Engineer: The target is a bacterial GIY-YIG domain-containing protein, possibly just one domain of it: MSINIGSYHAEGPFGNENNLQARSGVYVILGRHSTASTWNVVDVGESQNIRERVSNHDRAPCWCGQLSVAAIYADAHNRMLIERQLRAEFNPPCGLI

The starting design is a 67-residue minibinder: MKKIKFKRKDKDRTQIITAKKKGNKFILIADGKKKNIFEVSEEQAIKILAYFQDKDEKEVKKLLKKL

How does it sit?

Analyst: All structures and outcomes here are computed, and none has been tested by experiment. The binder's strands gather around target N91, while its K33 and K34 loop pairs backbones with target A88 and E89. On its fourth strand, N36 and I37 make hydrogen bonds, and F38 nestles among target N40, V42, W63 and P93. Its first helix lays Q44, K47, I48 and Y51 along the target loop from P61 to G65.

Engineer: The first candidate changes the binder with K11L and E39V. What happens?

Analyst: The modelled interaction gets far weaker, with no reliable placement. Loop residue K11 only grazes target I97, and strand residue E39 only grazes target H33. Both changes swap charge for a hydrophobic group, but such faint contacts don't explain the loss.

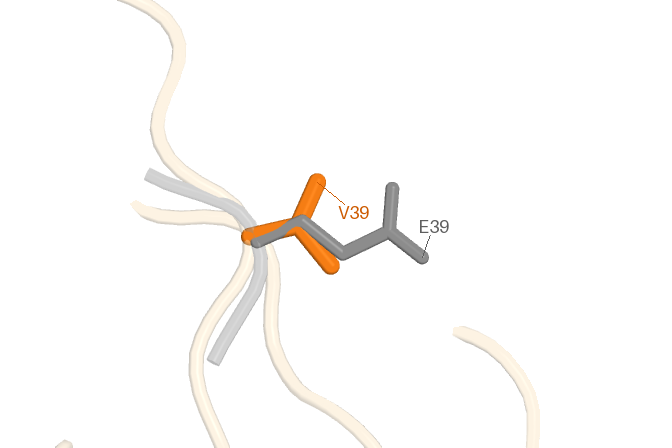
E39V is overlaid on the earlier pose with the old side chain gray and the new one orange; target residues, blue in close-ups, are too distant to appear. These views use one predicted model apiece and draw its polar contacts as dashes; a bond that most other predictions lack is treated as absent in the text.

Engineer: What about F38I with Q44I?

Analyst: Binding is much less likely by the model, which finds no convincing arrangement. Binder F38 loses the ring that meets target W63 and P93. Isoleucine at 44 also cannot reproduce glutamine's hydrogen bonds to the backbone of target C62, C64 and G65. Either could be responsible.

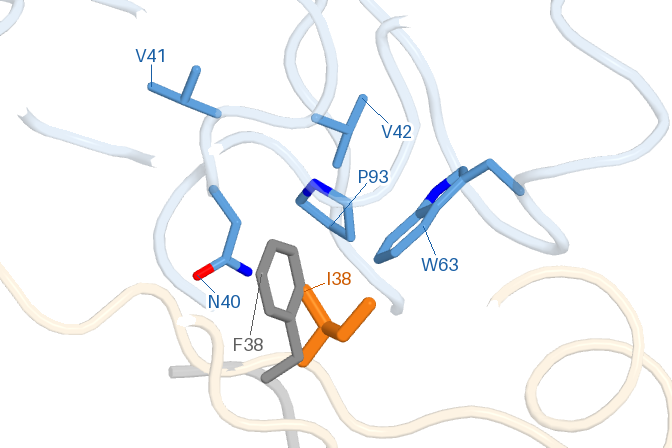
F38I is shown with target N40, V42, W63 and P93.

Engineer: And A30H with K34S?

Analyst: Again the predicted interaction is far weaker, and the docking is uncertain. The binder's small A30 rests against target N91, where histidine may be too bulky. Serine at 34 cannot keep lysine's salt bridge to target E89. Their effects can't be separated.

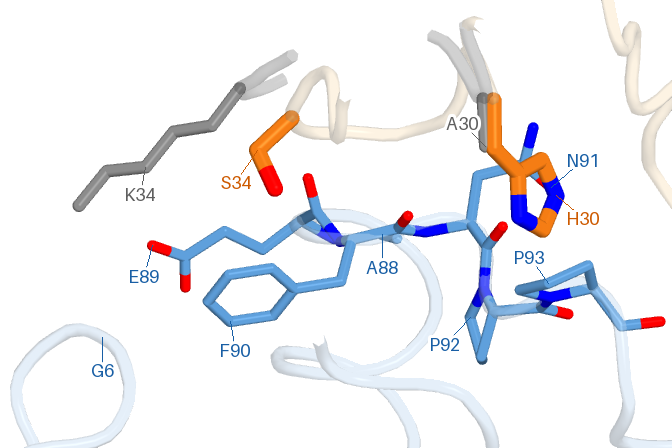
K34S and A30H are overlaid on the earlier pose near target E89, F90 and N91.

Engineer: How does F52Y fare?

Analyst: The modelled interaction gets stronger, making this the baseline. In the binder's helix, F52 scarcely reaches target P93. Tyrosine lies against both P93 and N91 and hydrogen-bonds to N91, so its hydroxyl appears to suit that polar neighbor. Binder R8 also gains hydrogen bonds to target N91 and the P92 backbone, while binder Q15 loses its bond to N91 and R13 comes near the like-charged target R84.

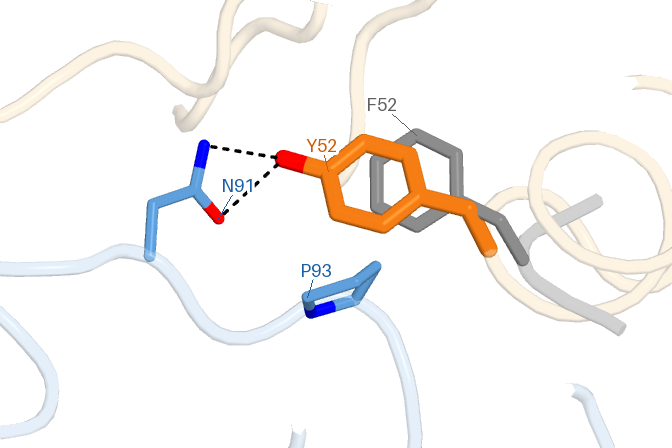
F52Y is shown with target N91 and P93.

Engineer: On that baseline, what do D31S and K47A do?

Analyst: They make binding much less likely in the model, leaving no dependable pose. Binder D31 has a backbone hydrogen bond with target N91, which serine could in principle keep. K47 leans on target C64, and alanine may be too short for that, though this pair doesn't isolate it.

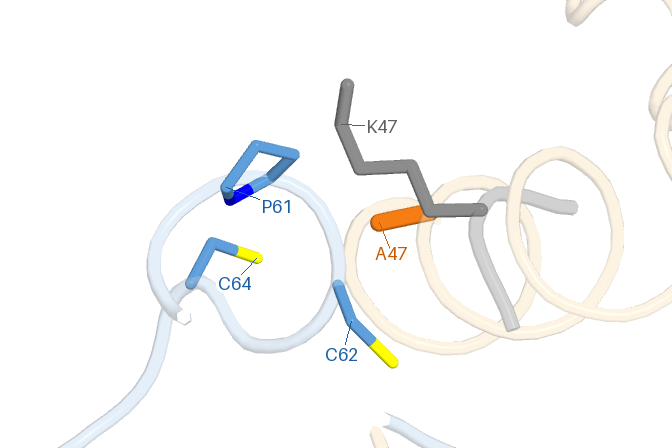
K47A is shown with target P61, C62 and C64.

Engineer: What about K47D alone?

Analyst: The computed interaction weakens sharply, and the binder has no clear placement. Aspartate shortens the side chain and reverses its charge. Alanine also removes length and positive charge, so one or both probably matter beside target C64.

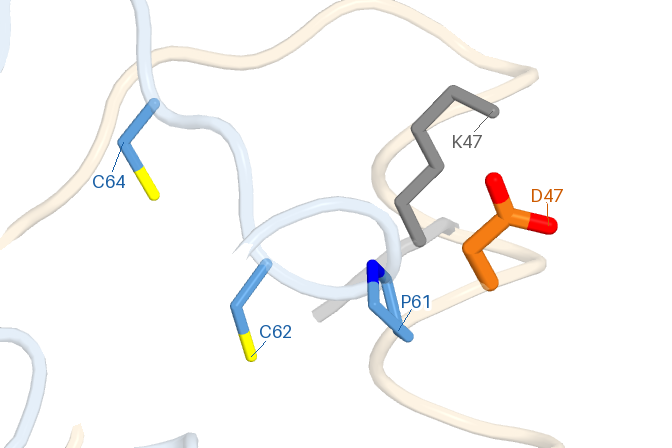
K47D is shown with target P61, C62 and C64.

Engineer: Next come F38W and V40H.

Analyst: That candidate is far less likely to bind, by the model, and its position is unresolved. Binder F38 and V40 both touch target W63, with V40 also meeting target H33. Enlarging both could crowd this patch, but either change might suffice.

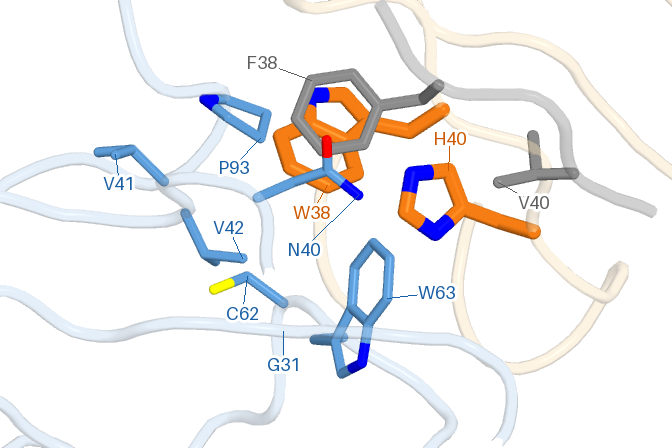
F38W and V40H are shown with target N40, V42, W63 and P93.

Engineer: What comes of I16T with K34T?

Analyst: A stronger modelled interaction, so both join the baseline. Binder T16 keeps isoleucine's backbone hydrogen bond with target N91. T34 keeps the backbone pairing with target E89, trading lysine's packing on E89 and F90 for another hydrogen bond to E89. Binder R13 also leaves the vicinity of target R84. Either threonine may help, and position 34 evidently can do without a positive charge.

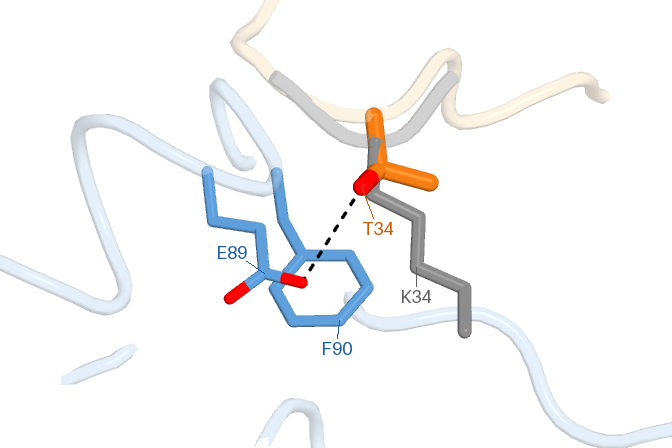
K34T is shown with target E89 and F90.

Engineer: Then F38L with E39D?

Analyst: Predicted binding falls steeply, without a trustworthy pose. Leucine is hydrophobic but lacks the flat face that binder F38 offers the hollow by target W63 and P93. That is my suspicion, since E39 hardly reaches target H33, but aspartate isn't cleared.

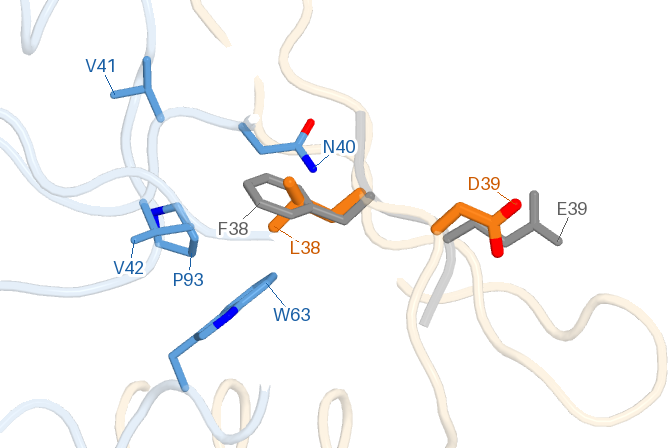
F38L and E39D are shown with target N40, V42, W63 and P93.

Engineer: How about R8E and R13K?

Analyst: The modelled interaction gets much weaker. On the binder's first strand, R8 hydrogen-bonds to target N91 and the P92 backbone; glutamate, lacking arginine's donors, rests on target L96 instead. K13 loses arginine's contact with target A88. Farther away, binder V40 lets go of target W63 and binder Y51 of target P61, suggesting a wider shift that I can't assign to one change.

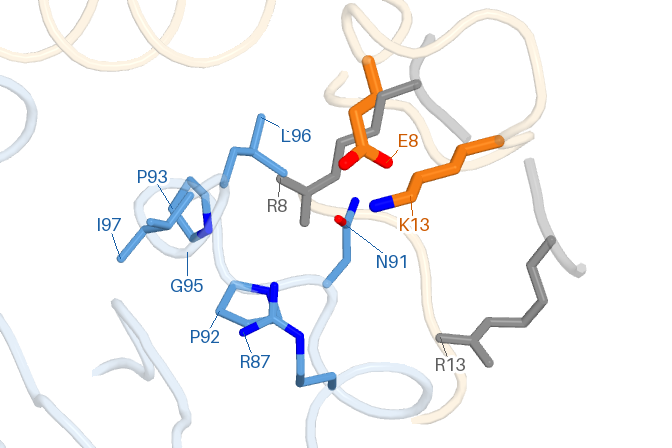
R8E and R13K are shown with target R87, N91, P92 and L96.

Engineer: And F38V by itself?

Analyst: By the model, it is far less likely to bind, with no settled docking. This isolates binder position 38. Valine presumably cannot span target N40, V42, W63 and P93 as the phenyl ring does.

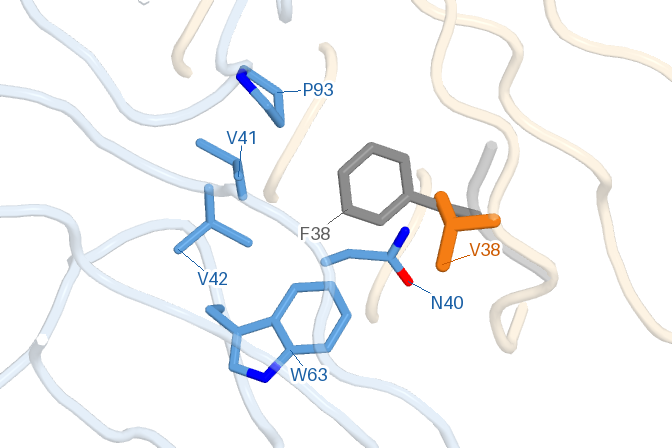
F38V is overlaid on the earlier pose among target N40, V42, W63 and P93.

Engineer: What do R13G and Y51H give?

Analyst: A weaker predicted interaction. Glycine removes the binder side chain that touches target A88 and may loosen its strand. In the helix, Y51 covers target P61, C62, C94 and G95. The smaller histidine keeps C62 and C94, loses P61 and hydrogen-bonds to the G95 backbone. This candidate alone can't tell us which change costs more.

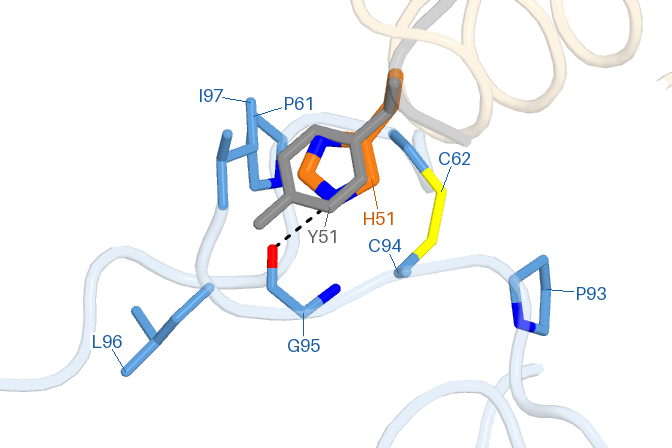
Y51H is shown with target P61, C62, C94 and G95.

Engineer: Suppose Y51H comes with S41P instead.

Analyst: The model finds binding more likely, and both changes enter the baseline. Binder H51 makes the same contacts as in the previous candidate. S41, in the loop before the helix, has no lasting target contact, whereas proline rests against target H33. Binder Q44 gains a hydrogen bond to H33 and E43 reaches target C64, although V40 leaves target W63. Proline may steady the start of the helix. Histidine is at least tolerated, which casts suspicion on R13G in the earlier pair.

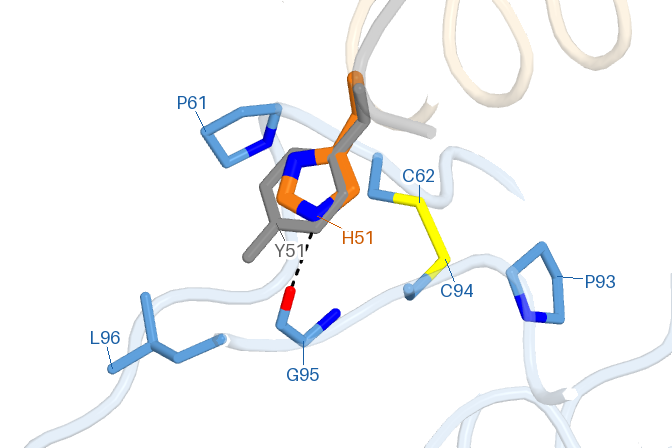
Y51H is shown with target C62, C94 and G95.

Engineer: What does R13Y do?

Analyst: It weakens the modelled interaction. Tyrosine still touches target A88 and removes a positive charge near target R87, which might seem helpful, so the contacts don't explain this result. The candidates with lysine or glycine here also lose ground, though neither change comes alone.

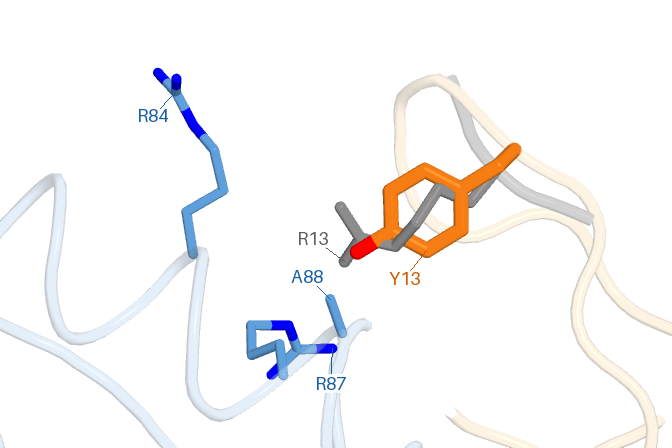
R13Y is shown with target R84, R87 and A88.

Engineer: And Q15R with K33R?

Analyst: Predicted binding is about the same, so the baseline stays. Binder R15 keeps glutamine's contact with target N91 and adds packing and a hydrogen bond to the backbone at target A88. R33 gains a salt bridge to target E89 but drops the backbone bond with A88. Binder D10 also loses its salt bridge to target R87, and R13 its contact with A88. Gains and losses may cancel.

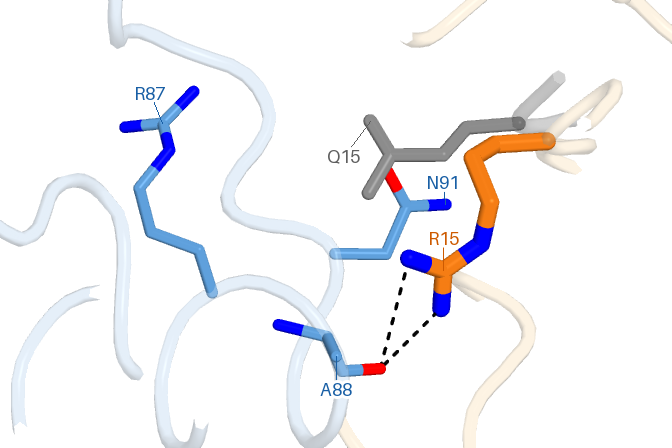
Q15R is shown with target R87, A88 and N91.

Engineer: What about K9E with F38R?

Analyst: The computed interaction becomes far weaker, and no pose is credible. Binder K9 only brushes target I97. Arginine at 38 would put a charge into a largely hydrophobic hollow, making it the likelier cause, although K9E could contribute.

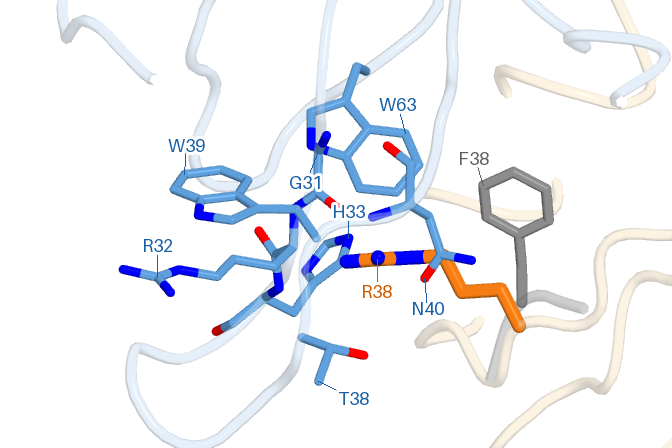
F38R is overlaid on the earlier pose near target H33, W39, N40 and W63.

Engineer: How does Q44F turn out?

Analyst: It is less likely to bind, by the model. Phenylalanine lies against target H33, C64 and G65, but loses W63 and glutamine's hydrogen bonds to H33 and the C62, C64 and G65 backbone. Binder E43 also leaves target C64. This loop seems to need a polar partner, which fits the candidate containing Q44I too.

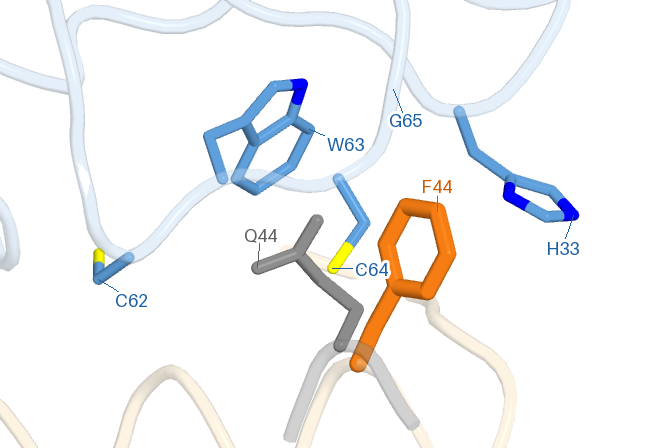
Q44F is shown with target H33, C62, W63, C64 and G65.

Engineer: Which design is best overall?

Analyst: The one carrying I16T, K34T, S41P, Y51H and F52Y. Its modelled interaction is far stronger than the starting design's, and its interface is confidently predicted.

Its sequence is: MKKIKFKRKDKDRTQTITAKKKGNKFILIADGKTKNIFEVPEEQAIKILAHYQDKDEKEVKKLLKKL

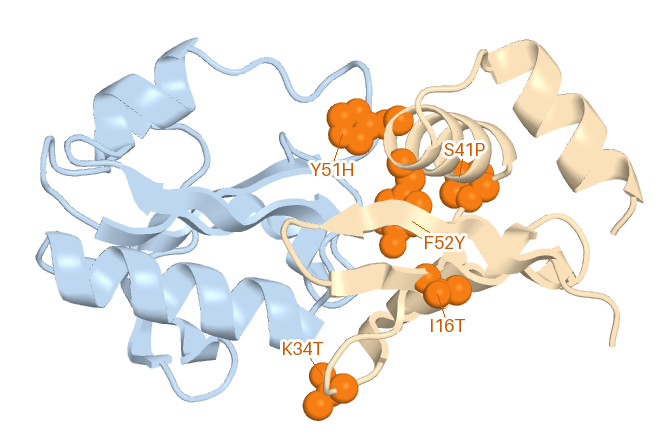
The final complex shows the target in pale blue, the binder in pale orange and the changed side chains as orange spheres.

Engineer: So what does this target want from a binder?

Analyst: The predictions favor phenylalanine at binder position 38, filling the hollow by target V42, W63 and P93. They favor glutamine at 44 to hydrogen-bond with the target's C62 to G65 loop, lysine at 47 along that loop, and tyrosine at 52 to reach target N91 while covering P93. Binder positions 16, 31, 33, 34, 36 and 37 supply hydrogen bonds involving backbone atoms around target N40 and A88 to N91.

Arginine is favored at binder position 13 and, less certainly, at 8. Threonines at 16 and 34 are supported as a pair, as are proline at 41 and histidine at 51. The predictions argue against replacing the ring at 38, putting a hydrophobic side chain at 44 or placing aspartate at 47. They also caution against counting on a new salt bridge when neighboring contacts are lost along the way.